# Designing a minibinder against a Klosneuvirinae NFACT protein

The target is an NFACT RNA-binding domain-containing protein from Klosneuvirinae, possibly a single domain of it.

Target sequence: MVKEDDSYPNNKIKIGENKEENDTLVKSAKDTDIWFHLSNLPSCHVILECDKKNEATKDMIRYCAQLVKQNTKYKNFSKLKVTYTEIRNVRRTSTVGMVILKGKTNDIVI

Starting binder: GGEQRAREALEMRQHVVAATIAVENYGGKRVKRMLREVARTGDRRLFRRALREFMRVLEAMGDDSPVMRLAKEVVREALAFLDSLQ

Predicted complex (target, then binder):
């Protein structure tokens, strides 16, 4: 089941725990939602729901990147890089749970 | 085919990234240099040598922490991946 995190009342956070959930999250997300994933490593997908009235803050971005780290087998390593970008820059592929990134992306180290 | 080779290249890169992060947690200048060259060239034989060298370093430390177990798991998985290639 997709996990939800309610730490930010106006910006729901969703976490995919397998490739099917990851695919569903990307498929159903809004273009303005923010997608998070480990850079160049297998990872869960995390979605931060955002809109014009409820934009992401630096604290929210750091928090979601931490969620990505905590939900991977690499959580005990330091200095993991997490990629994040708006869903408009994320394209689903024919392989369930796999995406390609088109456009601006951002990284944060945690 | 080309799709198989692309999948193998992606998986190889993922194993190199995981190994590089593991090495950063433990140090080891020689292994770090080897992994940087592997990342640049895709050289599978060099990767195997780097992984074996890194495992030797990890075993010599004798620590049994969760980070140590994860580092060894990363090395074993990368070696298994290399063994699966022709």
């Amino acid at each position: 089941m997709v996990k939800e995190d309610d730490s930010y009342p106006n910006n729901k956070i969703k976490i995919g725990e397998n490739k099917e959930e990851n695919d569903t999250l990307v498929k159903s997300a809004k273009d303005t939602d923010i997608w998070f994933h480990l850079s160049n490593l297998p990872s869960c997908h995390v979605i931060l729901e955002c809109d014009k009235k409820n934009e992401a803050t630096k604290d929210m971005i750091r928090y979601c990147a931490q969620l990505v780290k905590q939900n991977t087998k690499y959580k005990n390593f330091s200095k993991l890089k997490v990629t994040y970008t708006e869903i408009r820059n994320v394209r689903r592929t024919s392989t369930v749970g796999m995406v390609i990134l088109k456009g601006k992306t951002n990284d944060i180290v945690i | 085919g080309g799709e198989q080779r692309a999948r193998e290249a992606l998986e190889m890169r993922q194993h190199v990234v995981a190994a590089t992060i593991a090495v950063e947690n433990y140090g080891g200048k020689r292994v770090k240099r080897m992994l940087r060259e592997v990342a640049r060239t895709g050289d599978r034989r060099l990767f195997r040598r780097a992984l074996r060298e890194f495992m030797r370093v990890l075993e010599a430390m004798g620590d049994d922490s969760p980070v140590m177990r994860l580092a060894k798991e990363v090395v074993r998985e990368a070696l298994a991946f290399l063994d699966s290639l022709q």

All structures and binding changes here are computer predictions, not laboratory measurements.

## Helix 1 and its neighbours

Problem: The binder's Val17, on helix 1, rests against the target's Leu41, while Pro66, on helix 4, grazes the target's Asn76. Is predicted binding lost with V17T/P66A?

Solution: No, it's gained, and both replacements carry forward. Thr17 reaches the target's Asn40 as well as Leu41, Ala66 still grazes Asn76, and the binder's Ala71 now meets the target's Phe77. Threonine, valine-sized but polar, may suit the neighbouring asparagine.

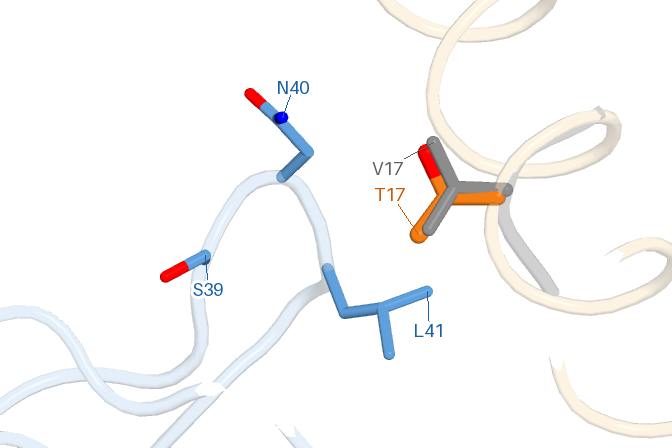
V17T beside the target's Ser39, Asn40 and Leu41, with the old side chain gray, the new one orange and target residues blue. Only one of the repeated predictions is pictured each time, with dashes for its possible hydrogen bonds; the discussion ignores those that don't recur across predictions.

Problem: On helix 1, Ala18 contacts the target's Tyr74, and Ile21 its Phe77 and Leu80. Is predicted binding lower or higher after A18R/I21T?

Solution: Far lower, with no reliable bound arrangement. Arginine may crowd Tyr74, or threonine may cover the hydrophobic patch poorly.

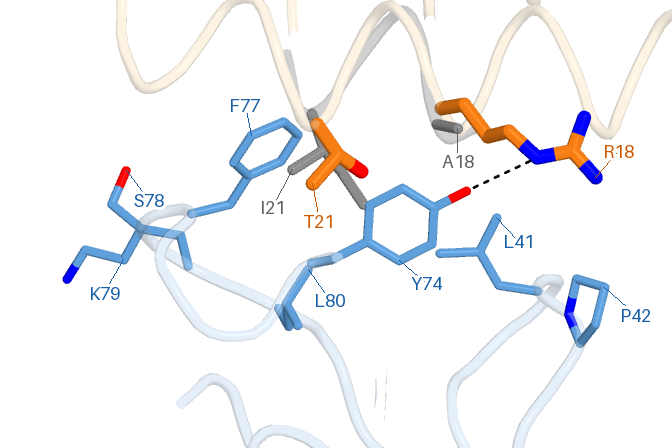
A18R/I21T near the target's Leu41, Pro42, Tyr74, Phe77 and Leu80.

Problem: The binder's Leu10 brushes the target's Met98, and Ala66 its Asn76. Does L10F/A66P improve modelled binding, or is it a liability?

Solution: Neither; it's about neutral, and we keep the best design so far. Phe10 has no stable contact, and Pro66 brushes Asn76. Since restoring proline costs little here, Thr17 may explain the earlier gain, though L10F clouds the comparison.

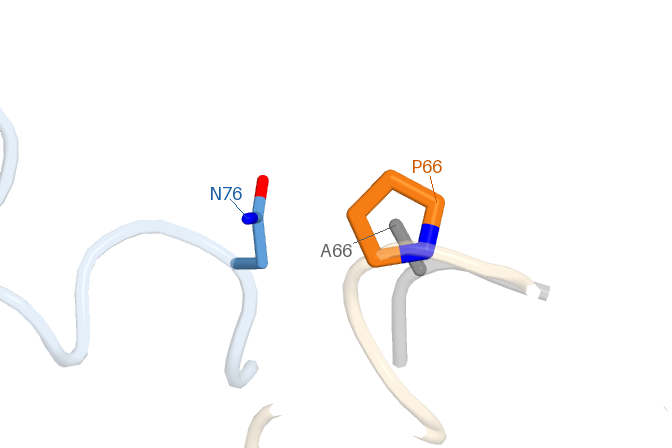
A66P beside the target's Asn76.

Problem: On helix 1, Arg13 skims the target's Asn40, and Thr17 lies against Asn40 and Leu41. Is computed binding preserved, improved, or reduced following R13H/T17F?

Solution: Greatly reduced. Both new residues keep the same partners, so contacts alone don't explain it. A phenyl ring may be too bulky where valine and threonine fit, but His13 could also contribute.

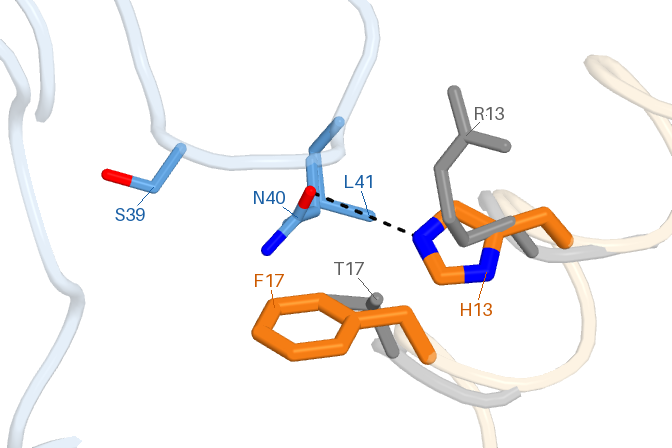
R13H/T17F beside the target's Ser39, Asn40 and Leu41.

Problem: Neither Met12 on helix 1 nor Lys29 on helix 2 consistently touches the target. Is predicted binding lost with M12F/K29P?

Solution: No, it's preserved, but the variant isn't adopted. Both positions stay out of contact, which probably explains the tolerance. The binder's Ala71 leaves the target's Phe77, suggesting that this contact is dispensable.

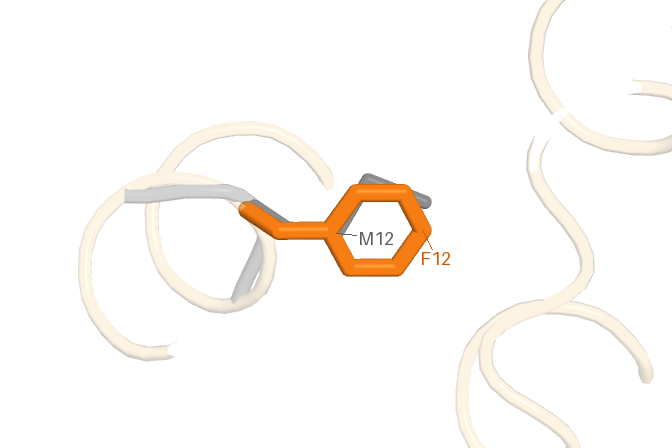
M12F, with no target residue near enough to draw.

## Helix 4 and the target's aromatic patch

Problem: The binder's Leu70 spans the target's Lys73, Tyr74 and Phe77, while Glu73 grazes that same lysine. Is modelled binding lower or higher after L70I/E73S?

Solution: Lower. Ile70 misses Tyr74, Ser73 makes no lasting contact, and the binder's Ala71 and Val74 part from Phe77. Isoleucine branches nearer the backbone than leucine and may fit less well; losing a negative charge near the lysine could matter too.

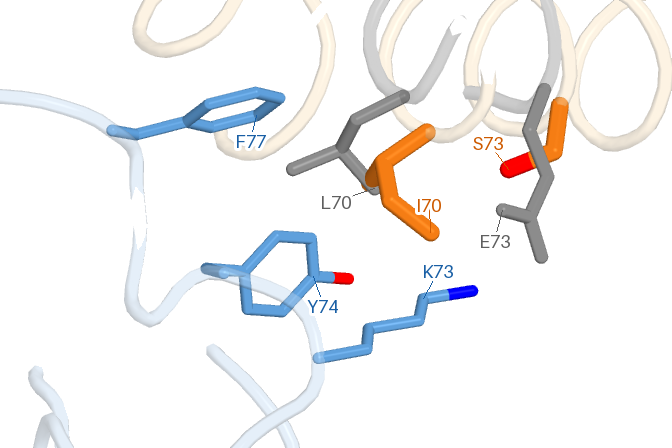
L70I/E73S facing the target's Lys73, Tyr74 and Phe77.

Problem: Beside the binder's Leu70, with its hold on Lys73, Tyr74 and Phe77, Ala71 also touches the target's Phe77. Does L70V/A71I improve predicted binding, or is it a liability?

Solution: It's a liability. Val70 and Ile71 reach only Phe77. The binder's Ala22 and Val74 lose that ring, and Val67 loses the target's Asn76. Valine may be too short, or the larger Ile71 may push the surfaces apart.

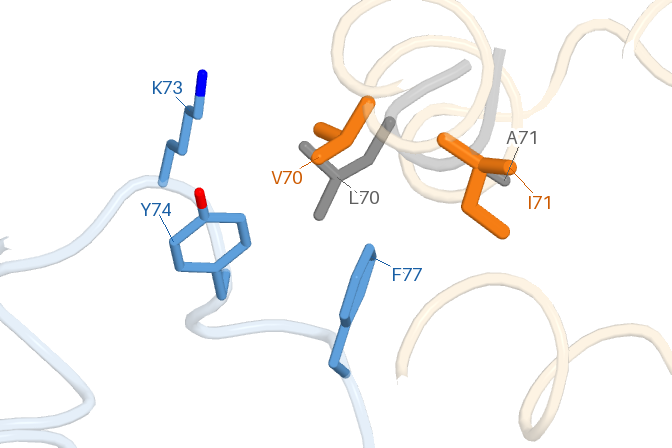
L70V/A71I facing the target's Lys73, Tyr74 and Phe77.

## Behind and around the contact face

Problem: Glu37 on helix 2 and Val57 on helix 3 have no regular partner on the target. Is computed binding preserved, improved, or reduced following E37R/V57S?

Solution: Improved, and this becomes the best design so far. Neither Arg37 nor Ser57 engages the target, so the contacts offer no explanation.

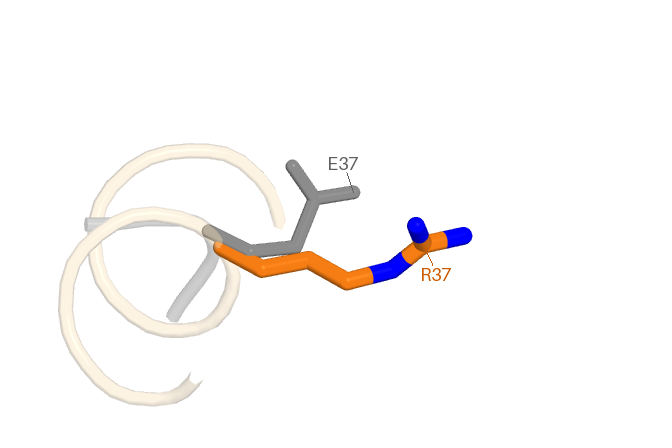
E37R, with no target residue within drawing range.

Problem: Phe54 on helix 3 sits apart from the target, while Val67 on helix 4 contacts the target's Asn76 and Phe77. Is predicted binding lost with F54L/V67T?

Solution: Yes, it declines. Leu54 remains apart, and Thr67 keeps only Phe77, although a salt bridge forms between the binder's Glu24 and the target's Lys79. Losing the Asn76 contact may hurt, or the smaller Leu54 may support the helices less well.

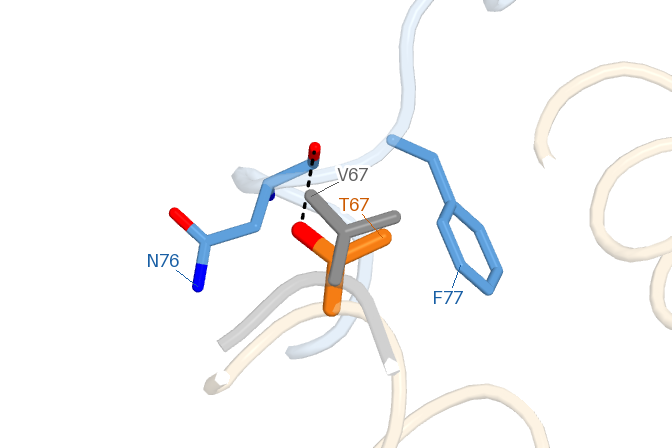
V67T beside the target's Asn76 and Phe77.

Problem: Gly28, in the loop after helix 1, and Glu59, on helix 3, make no consistent target contact. Is modelled binding lower or higher after G28F/E59R?

Solution: Lower. The new side chains find no partner, and the binder's Asn25 loses both its packing against the target's Phe77 and its hydrogen bonds to Ser78. Glycine allows backbone angles that phenylalanine resists, so the end of helix 1 may shift, though Arg59 cannot be excluded.

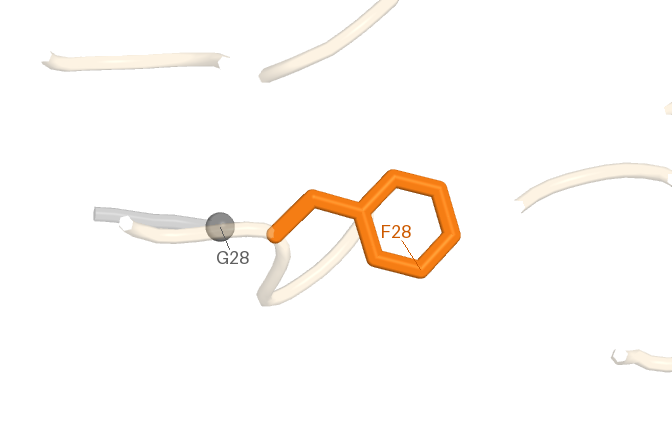
G28F, with no target residue close enough to show.

Problem: Ala22 on helix 1 and Val74 on helix 4 both press on the target's Phe77. Does A22K/V74A improve predicted binding, or is it a liability?

Solution: It's a severe liability, leaving no dependable placement of the binder. A long, charged lysine may intrude on the ring's hydrophobic seat, while alanine may leave a gap in it.

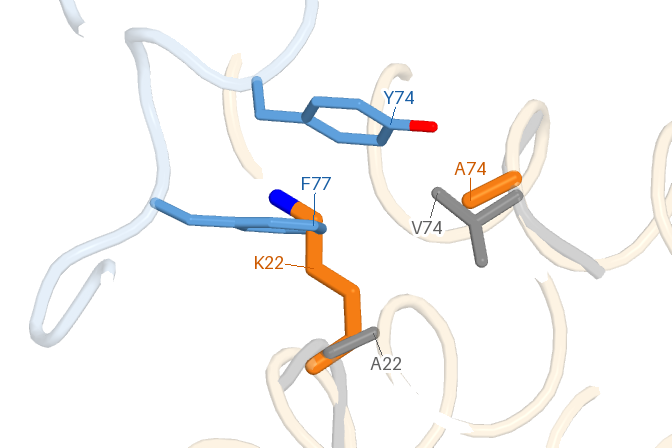
A22K/V74A laid onto the earlier design's pose, near the target's Tyr74 and Phe77.

Problem: In the best design so far, Glu24 and Tyr26 on helix 1 lack steady target contacts. Is computed binding preserved, improved, or reduced following E24D/Y26M?

Solution: Improved, so both replacements stay. Asp24 just reaches the target's Lys79, and Met26 stays clear. Charge attraction may help, but glutamate is also negative, and so light a contact doesn't settle which replacement matters.

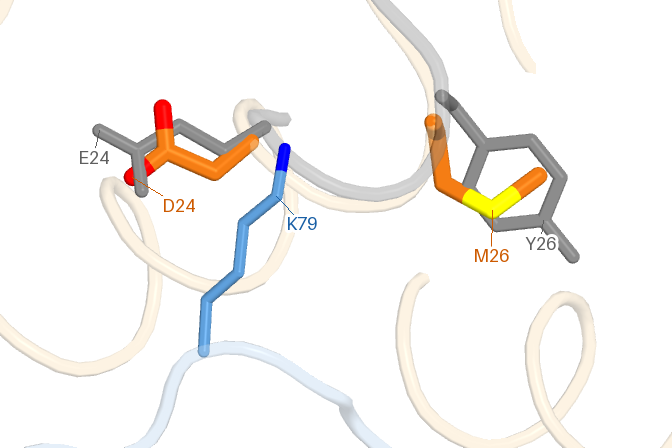
E24D/Y26M with the target's Lys79.

Problem: Arg44 on helix 3 and Lys72 on helix 4 don't reliably touch the target. Is predicted binding lost with R44E/K72L?

Solution: No, it's essentially preserved, and the best design so far stands. Neither new residue meets the target, which may be why their charges matter little.

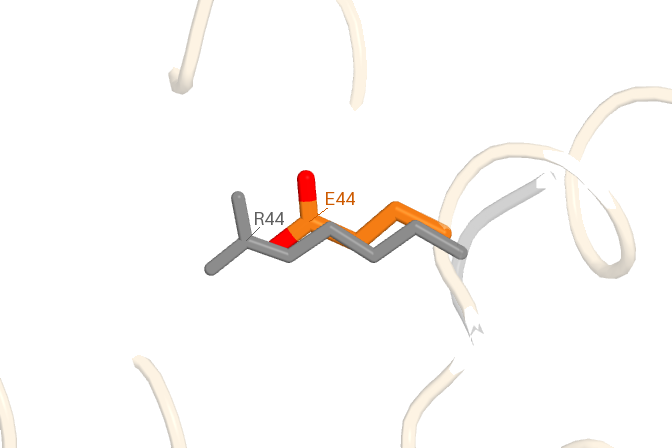
R44E, with no target residue nearby to draw.

## The target's loop from Asn76 to Ser78

Problem: The binder's Gly1 has no target partner, and Val67 now contacts only the target's Phe77. Is modelled binding lower or higher after G1S/V67T?

Solution: Neither; it's essentially the same, and isn't carried forward. Ser1 stays free, while Thr67 keeps Phe77 and hydrogen-bonds to the backbone of Asn76. The binder's Ala66 settles against Asn76, and Leu70 against the target's Lys73. Threonine seems tolerable here, which casts suspicion on F54L for the earlier decline, although the surrounding design has changed.

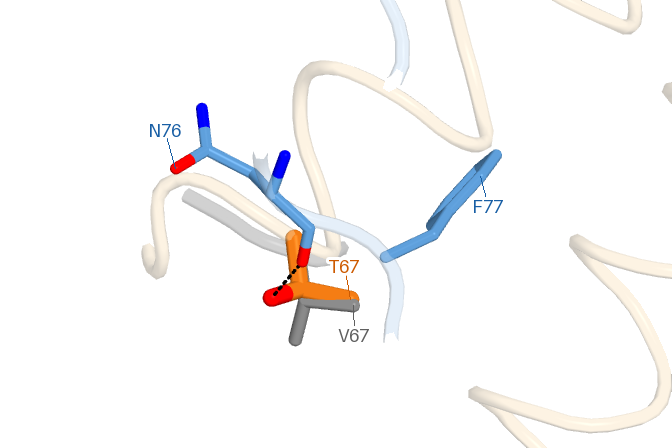
V67T next to the target's Asn76 and Phe77.

Problem: Gln14 on helix 1 rests on the target's Pro42, and Leu70 now covers the target's Tyr74, Asn76 and Phe77. Does Q14N/L70H improve predicted binding, or is it a liability?

Solution: It's a major liability. Asn14 adds the target's Leu41, and His70 hydrogen-bonds to Asn76 while still touching Phe77. But His70 misses Tyr74, and the binder's Ala71 loses Phe77. Every replacement of Leu70 gives up Tyr74, so leucine's shape probably matters, though none is tested alone.

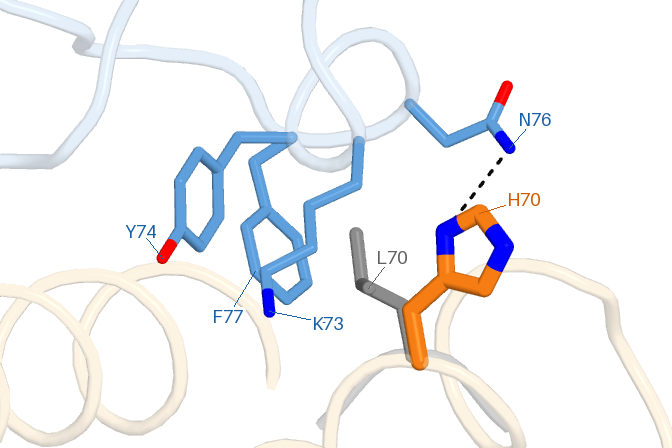
L70H among the target's Lys73, Tyr74, Asn76 and Phe77.

Problem: The binder's Asp24 brushes the target's Lys79, and Val67 sits against Phe77. Is computed binding preserved, improved, or reduced following D24S/V67P?

Solution: Reduced. Ser24 still brushes Lys79, but without a charge. Pro67 only skims Asn76 and Phe77, while the binder's Leu70 picks up the target's Lys73. Proline may distort helix 4, or the lost charge may count.

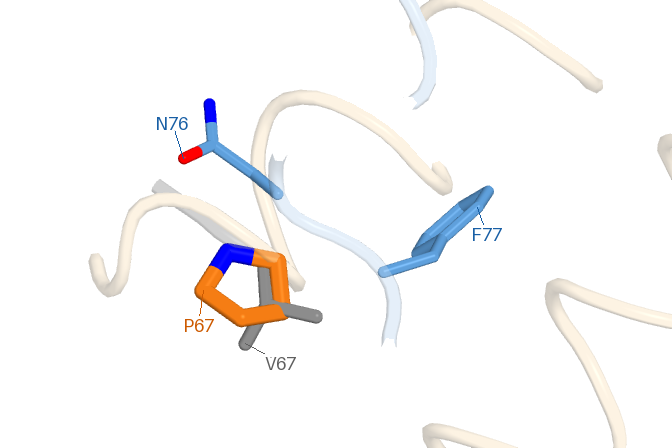
V67P beside the target's Asn76 and Phe77.

Problem: Next to Asp24 and its light touch on the target's Lys79, the binder's Asn25 packs against Phe77 and Ser78, hydrogen-bonding to the serine's backbone and side chain. Is predicted binding lost with D24E/N25V?

Solution: Yes, it declines. Glu24 drifts from Lys79, Val25 keeps only Phe77, and the binder's Ala71 leaves that ring. Valine's side chain cannot hydrogen-bond, a likely cost, though reversing E24D may contribute.

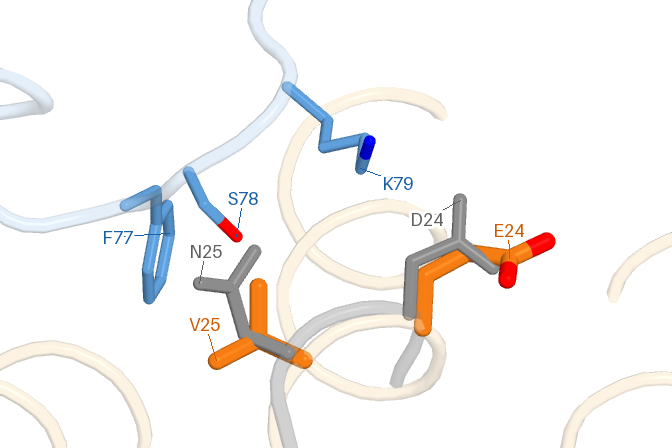
D24E/N25V beside the target's Phe77, Ser78 and Lys79.

## What the target wants

The best design overall carries V17T/E24D/Y26M/E37R/V57S/P66A. It is predicted to bind far better than the start, with a confidently modelled interface.

Final binder: GGEQRAREALEMRQHVTAATIAVDNMGGKRVKRMLRRVARTGDRRLFRRALREFMRSLEAMGDDSAVMRLAKEVVREALAFLDSLQ

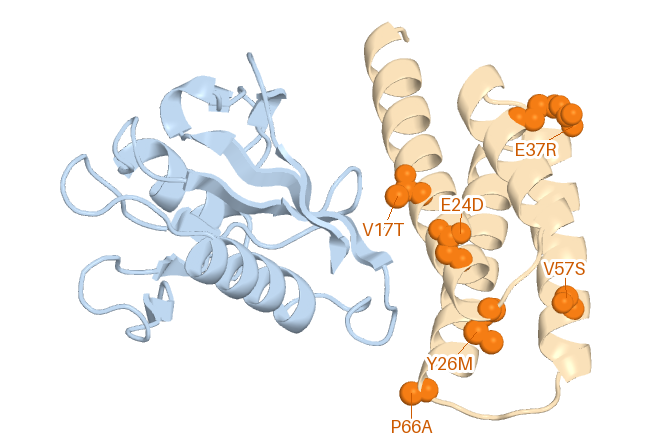
The final complex, with the target pale blue, the binder pale orange and side chains that differ from the start as orange spheres.

The predictions favor a hydrophobic seat for the target's Phe77, built from the binder's Ile21, Ala22, Val67, Leu70, Ala71 and Val74. The target's Tyr74 pairs with a small residue at binder position 18 and leucine at 70.

Around that centre, they favor polar side chains: Asn25 hydrogen-bonding to the target's Ser78, a compact Thr17 against Asn40 and Leu41, and perhaps Asp24 near Lys79. The binder's Gln14 rests on Pro42, and its Glu77 forms a salt bridge with Lys73, though that bridge is never tested.

Because replacements come in pairs, the cautions are inferences. On the binder, avoid long charged residues at 18 and 22, a bulky ring at 17, smaller side chains at 21 and 74, proline at 67, and giving up Asn25, Gly28 or Leu70. A new hydrogen bond or salt bridge does not guarantee better predicted binding, and positions away from the target can still change it.